The starting design is a 66-residue minibinder that rests its second and third helices, with their neighbouring loops, against the helices and strands of a MobA-like NTP transferase domain-containing protein from Eubacteriales.

Target sequence: MEKIVLILLAAGDSRRFNGNKLLHLFDGKPMYRYLVDEIGKLPETLFEKKIVVTQYQEIMDALGEEGYLVVENHESELGISHSIELGIRAAEAWGDCGFCFAVCDQPYLKGETVRTLVDGFLRSGKGIGCLSCQGELGNPAVFSNRYREELLALEGDVGGRRIIRRHPDDLFLCEVEDGRELVDVDVKKG

Starting design: MEIEKKFGLSEKQLKRYEKIAKNYLKFYKKAKNPKILLEVLIKSLSPPKREVAKEVFEENGYSVSQ

Predicted structure:
């Protein structure tokens, strides 16, 4: 059974959004806490390790106390591909593993959905998995280690969706009844 | 101590950077490929945090020099 490392992508060019949306309160709670708290409900054995890639000291402080390996990205202007690279490079310290990429701006995503995605991916024999609701694809996305080089070759603001589109025959879709789980709040300029 | 003066760090800042370094040391001790962590984790840190991490590793008997 392939071991999966969780990589939280919590770095971005927040200057274009007048501050870091992940630290902004959403219904009285910092945006990033919603998914982190849901992940904290899951069995420790689901992920071999948990990694967060971020430029924000507050996130590093909090998650460093919660069992995450914290990876600083002080070059967030290089785009999401740089955060992916840093996460994968850190994960290599544990040998060959699959990668579950998640973003912290999905406040309605449930921990059980993440668990169902990972478990289903592992049973599917597919090399890629992501959420789906009525044909709309969303994060998290899980990649087998065999996609490591393709992931490392991404550049700029190009993320794992590029790879998903290249490999439709190797894609496991985890169907979700509540499409709100896929909604990302204020990630794309409005 | 010398790092504190060089970068103008308060005691609170030094303690928080030491916590990051101890987080890295914990993972480093259990990693299958620990030198990768040095190349990625410590090198990716901003200079004040990077120097603190190097000092914590050396105080615990681990070389950080490449």
């Amino acid at each position: 059974m392939e071991k999966i490392v969780l990589i939280l992508l919590a770095a971005g060019d927040s200057r274009r959004f007048n501050g870091n949306k992940l630290l902004h309160l959403f219904d009285g709670k910092p945006m990033y806490r919603y998914l982190v708290d849901e992940i904290g409900k899951l069995p420790e054995t689901l992920f071999e390790k948990k990694i967060v890639v971020t430029q924000y000291q507050e996130i590093m402080d909090a998650l460093g106390e919660e069992g995450y390996l914290v990876v600083e990205n002080h070059e967030s202007e290089l785009g999401i591909s740089h955060s992916i690279e840093l996460g994968i490079r850190a994960a290599e310290a544990w040998g060959d593993c699959g990668f579950c990429f998640a973003v912290c701006d999905q406040p309605y995503l449930k921990g059980e959905t993440v668990r169902t995605l990972v478990d289903g991916f592992l049973r599917s024999g597919k090399g890629i998995g992501c959420l789906s609701c009525q044909g709309e694809l969303g994060n998290p996305a899980v990649f087998s280690n065999r996609y490591r080089e393709e992931l490392l070759a991404l550049e700029g603001d190009v993320g794992g969706r590029r790879i998903i589109r290249r490999h439709p025959d190797d894609l496991f879709l985890c169907e979700v009844e509540d499409g709100r789980e896929l909604v990302d709040v204020d990630v794309k300029k409005g | 101590m010398e790092i504190e003066k060089k970068f103008g760090l308060s005691e609170k800042q030094l303690k928080r950077y030491e916590k990051i370094a101890k987080n890295y040391l914990k993972f480093y001790k259990k990693a299958k490929n620990p030198k990768i962590l040095l190349e990625v984790l410590i090198k990716s840190l901003s200079p004040p945090k990077r120097e603190v991490a190097k000092e914590v590793f050396e105080e615990n008997g681990y070389s950080v020099s490449q």

On binder helix 2, Y24 and F27 cover a patch that includes target L69, V70 and W94, while binder R16 pairs with target D61. Helix 3 lies along target R89, A90, E92 and A93, and binder K49 reaches from helix 4 to target E72. All structures and binding outcomes here come from computation, and none has been measured.

## Variant 1: K19H

Problem: Binder K19, on helix 2, forms a salt bridge with target E65. What does K19H do?

Solution: Predicted affinity falls, so the starting design stays. H19 hydrogen-bonds to E65 and lies against it, but binder I20 and N23 lose contact with target M60 and Y68, respectively. A mostly neutral histidine probably cannot match the reach and charge of lysine.

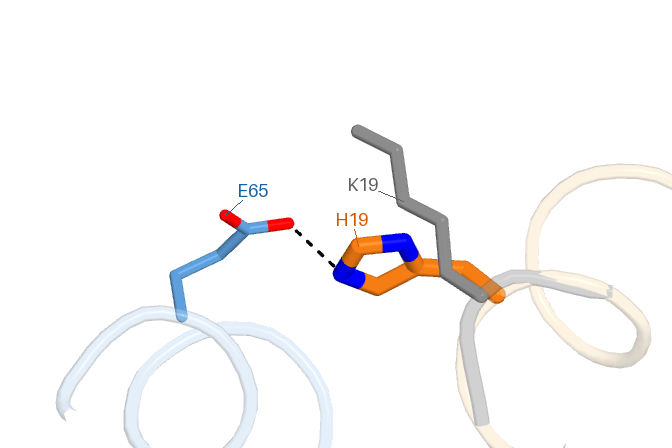
K19H beside target E65, with the old side chain in gray, the new one in orange and target residues in blue. In every panel, a dashed line is a polar contact in that particular model; only those that persist from model to model count as bonds in the text.

## Variant 2: I36H

Problem: On helix 3, binder I36 rests against target E92. How does I36H fare?

Solution: The predicted gain is large, and this becomes the best design so far. H36 still leans on E92, and now hydrogen-bonds to it and to the backbone of target R89. Contacts elsewhere are both gained and lost. Histidine likely suits this polar spot because its ring can pack while making bonds that isoleucine cannot.

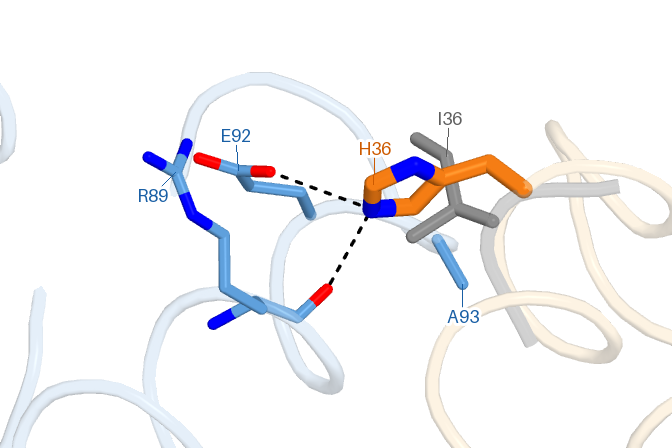
I36H with target R89, E92 and A93.

## Variant 3: S44G

Problem: Binder S44, ending helix 3, hydrogen-bonds to the backbone of target E72 and, through its own backbone, to target H74. With H36 carried forward, what follows from S44G?

Solution: A predicted loss follows. G44 still bonds to H74, but the link to E72 disappears, as does the side-chain bond from binder S46 to E72. Glycine may loosen the end of the helix.

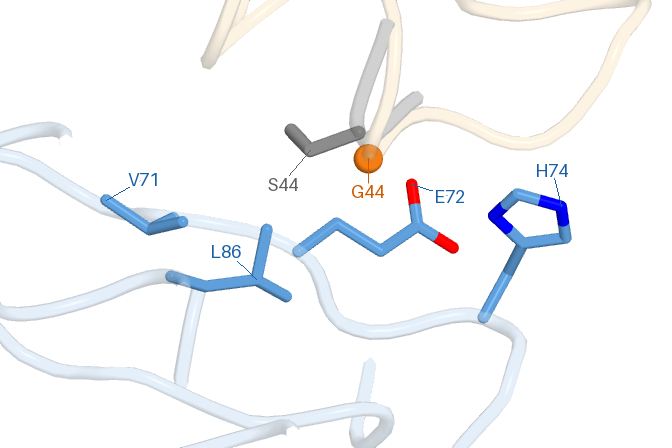
S44G with target V71, E72, H74 and L86.

## Variant 4: I20L

Problem: Binder I20, on helix 2, only grazes target Q57, M60 and V70. Does I20L make a difference?

Solution: It lowers predicted affinity. L20 settles against V70, while the side chain of binder S46 loses its bond to target E72. The new packing apparently does not pay for the adjustments around it.

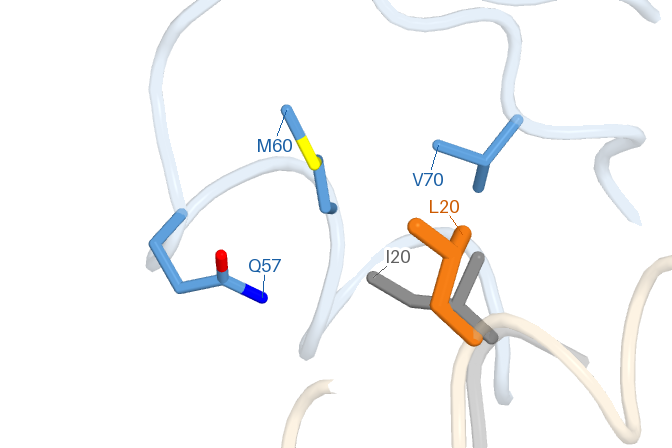
I20L near target Q57, M60 and V70.

## Variant 5: L45N

Problem: In the loop after helix 3, binder L45 brushes target E72 and H74. What happens with L45N?

Solution: Predicted affinity falls sharply. The binder cannot be placed reliably, so its new contacts are unknown. Leucine may support the loop through hydrophobic packing that polar asparagine cannot supply.

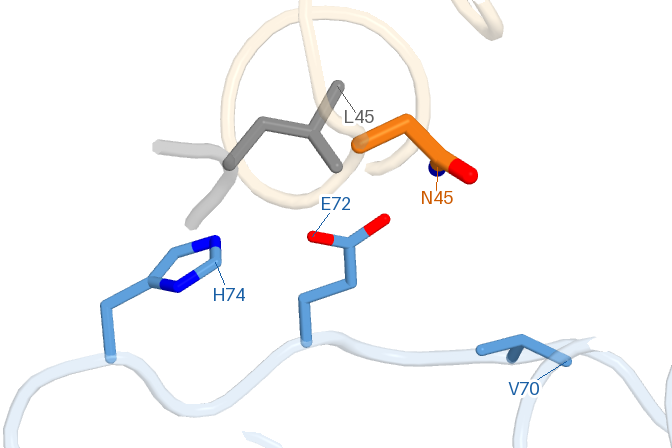
L45N with target V70, E72 and H74.

## Variant 6: F27V

Problem: Binder F27, on helix 2, nestles among target K49, Y68, L69 and W94. What is the effect of F27V?

Solution: The result is a large predicted loss. V27 reaches only W94, and binder N23 loses its hydrogen bonds to the target backbone at Y68 and V70. Valine seems too small to span the patch covered by the aromatic ring.

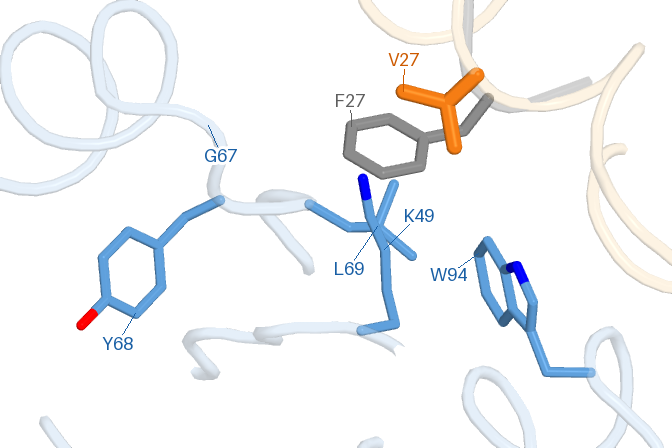
F27V among target K49, G67, Y68, L69 and W94.

## Variant 7: K43Y

Problem: Binder K43, on helix 3, makes only glancing contact with target H74. How does K43Y compare?

Solution: Predicted affinity drops far below that of the best design so far. Y43 hardly engages H74 either, and the side chain of binder S46 lets go of target E72, although helix 2 regains some contacts. These shifts do not explain so large a loss.

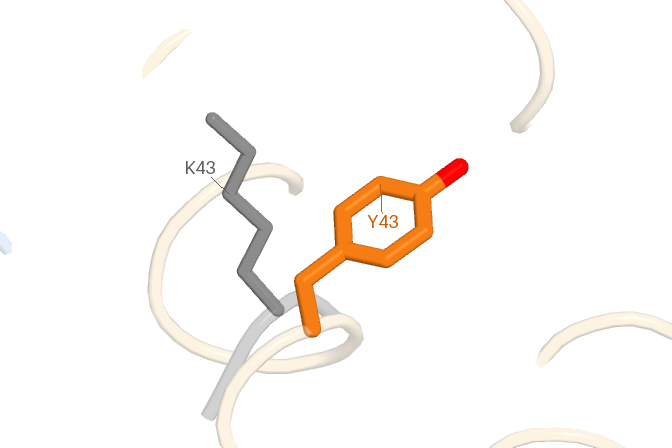
K43Y, with no target residue near enough to draw.

## Variant 8: L45K

Problem: Binder L45 sits in its loop at the fringe of target E72 and H74. What does L45K bring?

Solution: It brings a large predicted loss. K45 forms a salt bridge with target E75, but binder V40, L41 and S44 lose contacts with target R89, L69 and H74, respectively. Together with L45N, this suggests that a hydrophobic residue here helps keep helix 3 seated.

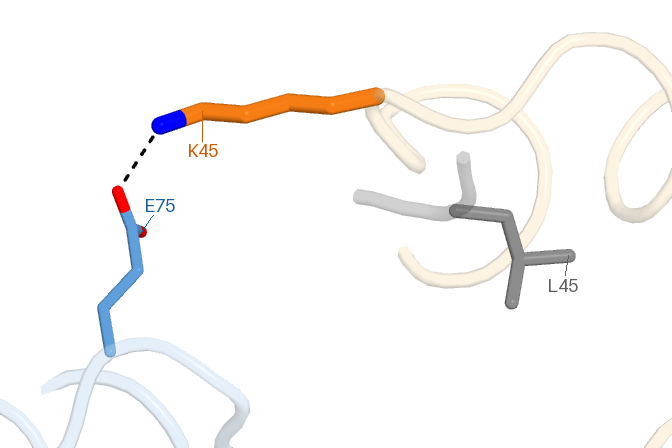
L45K with target E75, the old binder overlaid on the new pose.

## Variant 9: R50L

Problem: From helix 4, binder R50 just reaches target H74. Where does R50L take predicted affinity?

Solution: It falls steeply. L50 has no lasting target contact, binder H36 loses its bond to target R89, and binder L37 and L41 part from target W94 and L69, respectively. Other contacts appear, so arginine may matter indirectly, by influencing how the helices sit.

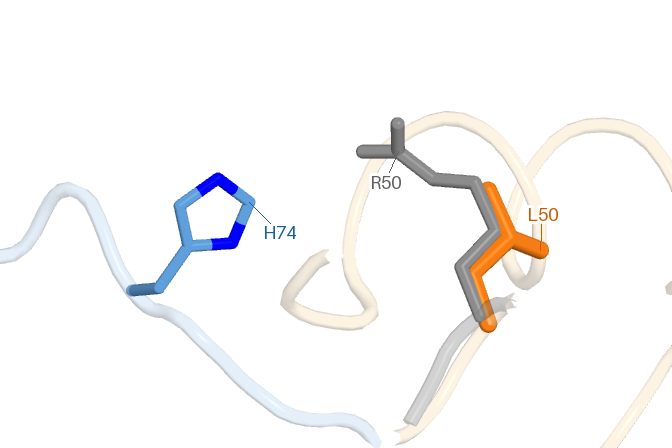
R50L near target H74.

## Variant 10: Y17E

Problem: Binder Y17, on helix 2, scarcely meets target Q57. What comes of Y17E?

Solution: A large predicted loss results, and the model finds no dependable arrangement for the complex. The tyrosine ring may brace the binder's own fold, a job poorly suited to charged glutamate.

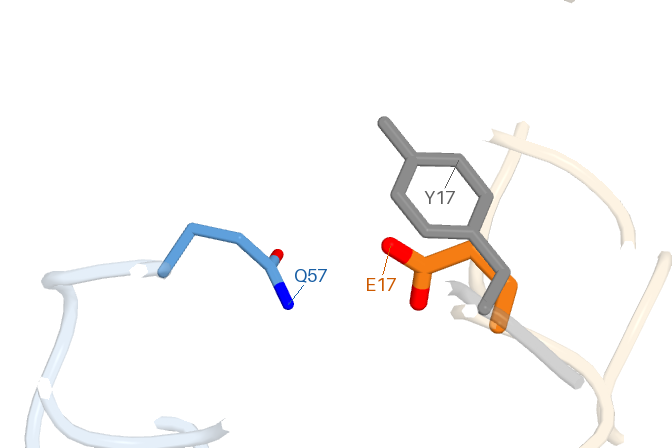
Y17E near target Q57.

## Variant 11: A31G

Problem: In the loop between helices 2 and 3, binder A31 lightly touches target A93 and W94. How does the design respond to A31G?

Solution: Its predicted affinity falls a long way, and its position on the target becomes uncertain. Glycine removes a methyl group and frees the backbone, which may leave this loop too flexible.

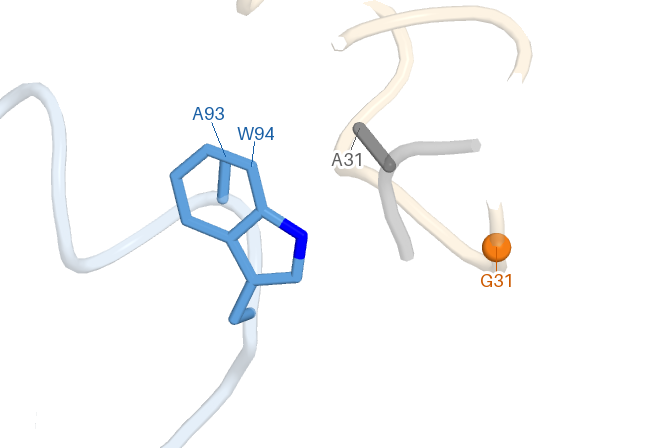
A31G with target A93 and W94, the variant overlaid on the earlier design's pose.

## Variant 12: A31L

Problem: Binder A31 offers target A93 and W94 only marginal contact. What happens when A31L enlarges it?

Solution: There is a large predicted loss, with no trustworthy placement to inspect. Leucine may crowd the loop. Considered alongside A31G, this suggests that alanine balances small size with backbone restraint.

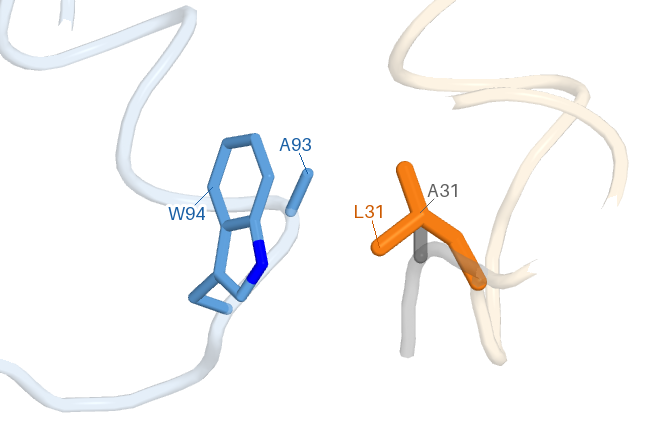
A31L beside target A93 and W94.

## Variant 13: H36D

Problem: Binder H36, on helix 3, lies against target E92 and hydrogen-bonds to it and to the backbone of target R89. What does H36D change?

Solution: Predicted affinity falls heavily, and no convincing bound arrangement emerges. Aspartate probably repels E92, and when charged it cannot donate the hydrogen bonds that histidine offers.

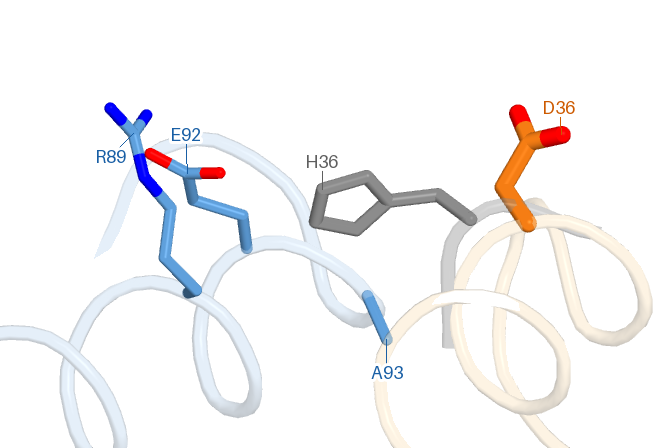
H36D with target R89, E92 and A93, the variant superimposed on the earlier design's pose.

## Variant 14: Y24A

Problem: Binder Y24, on helix 2, covers target L69 and V70 and hydrogen-bonds to the V70 backbone. How does Y24A turn out?

Solution: The predicted loss is large, and the model cannot settle where the binder sits. Alanine lacks both ring and hydroxyl, so the replacement likely removes an anchor on the target strand.

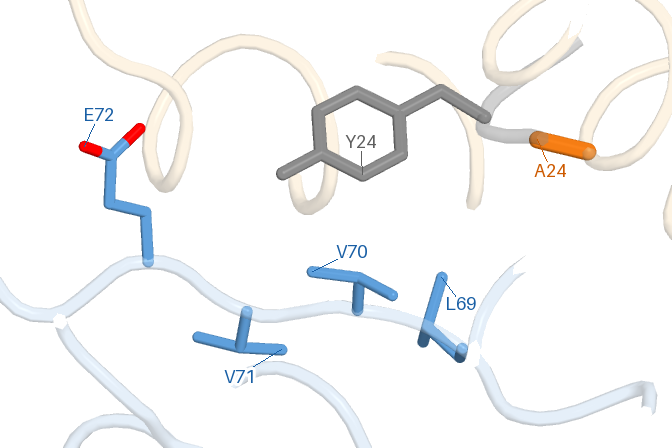
Y24A with target L69, V70, V71 and E72.

## Variant 15: K30E

Problem: Binder K30, at the end of helix 2, skims target W94. What does reversing its charge with K30E do?

Solution: Predicted affinity rises, and E30 joins H36 in the best design so far. E30 forms a salt bridge with target K49, and its backbone hydrogen-bonds to W94, against which binder A31 now rests. The gain plausibly comes from offering the target's lysine an opposite charge.

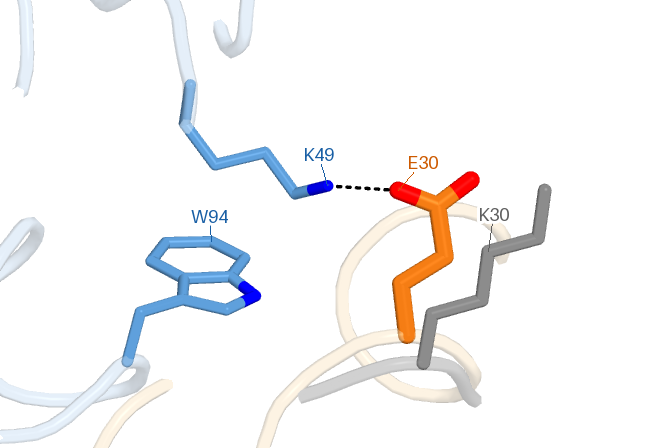
K30E with target K49 and W94.

## Variant 16: S44G

Problem: With E30 in place, binder S44 bonds through its backbone to target H74. How does S44G fare in this setting?

Solution: Again there is a predicted loss. G44 keeps that bond, but binder N33 loses its packing against target A93, and the side chain of binder S46 once more releases target E72. The repeated loss at S46 suggests that serine at position 44 steadies the following loop.

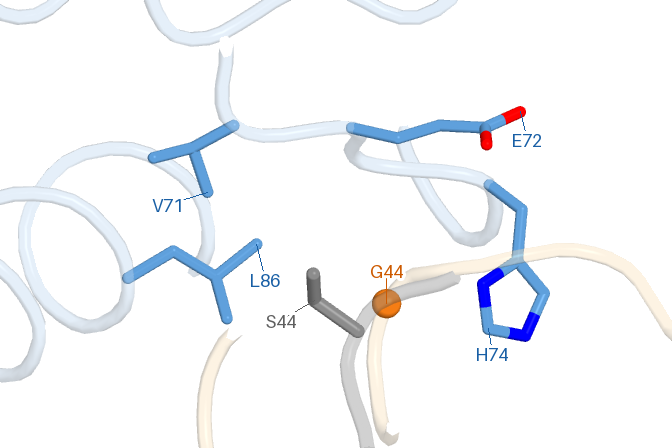
S44G amid target V71, E72, H74 and L86.

## Variant 17: A31I

Problem: Binder A31 now sits against target W94 from its loop. What is the outcome of A31I?

Solution: Predicted affinity falls sharply. I31 contacts both target A93 and W94, but binder E30 and K32 lose contacts with W94, and binder N33 loses its backbone bond to A93. The added bulk probably displaces the surrounding loop.

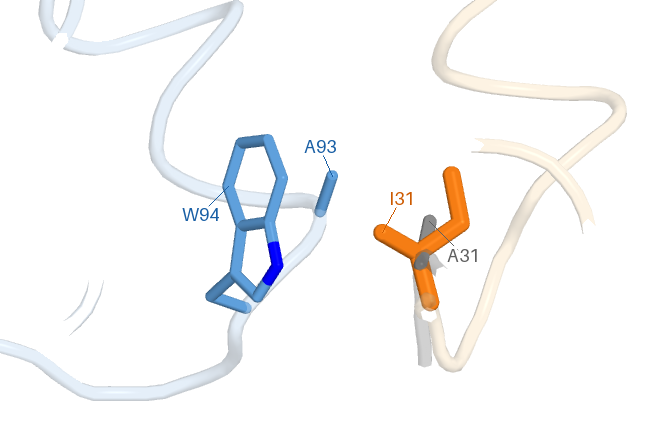
A31I with target A93 and W94.

## The resulting design

The best design overall is I36H+K30E, with a large predicted gain over the start and a confidently modelled interface.

Final sequence: MEIEKKFGLSEKQLKRYEKIAKNYLKFYKEAKNPKHLLEVLIKSLSPPKREVAKEVFEENGYSVSQ

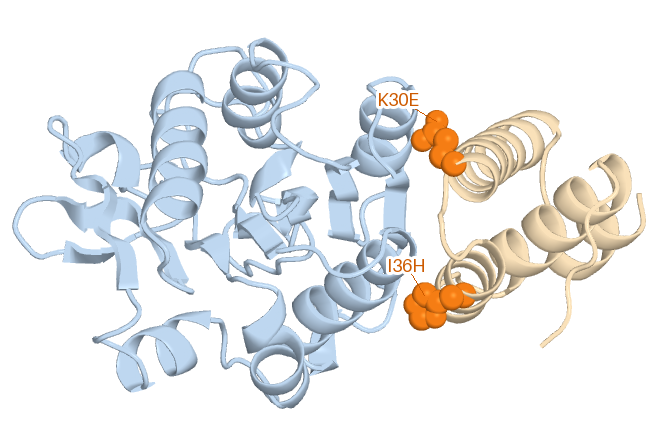
The whole final complex, with the target in pale blue, the binder in pale orange and the side chains changed by I36H+K30E as orange spheres.

## What this target wants

The predictions favor aromatic anchors on binder helix 2: Y24 on target L69 and V70, and F27 across target K49, Y68, L69 and W94. Hydrophobic L37, V40 and L41 extend the packing along binder helix 3, though they were not varied.

Around this core, the predictions favor matched polar partners: histidine at binder position 36 for target E92 and the R89 backbone, and glutamate at position 30 for target K49. Also untested but present in the modelled interface are salt bridges from binder R16 and K49 to target D61 and E72, respectively, and bonds from binder N23 to the target backbone.

The predictions also favor keeping binder K19, I20, a small A31, S44 and a hydrophobic L45, along with Y17, K43 and R50 despite their faint contact with the target. They weigh against shrinking the aromatic anchors, placing an acid beside target E92, putting glycine at binder position 31 or 44, and adding bulk at position 31.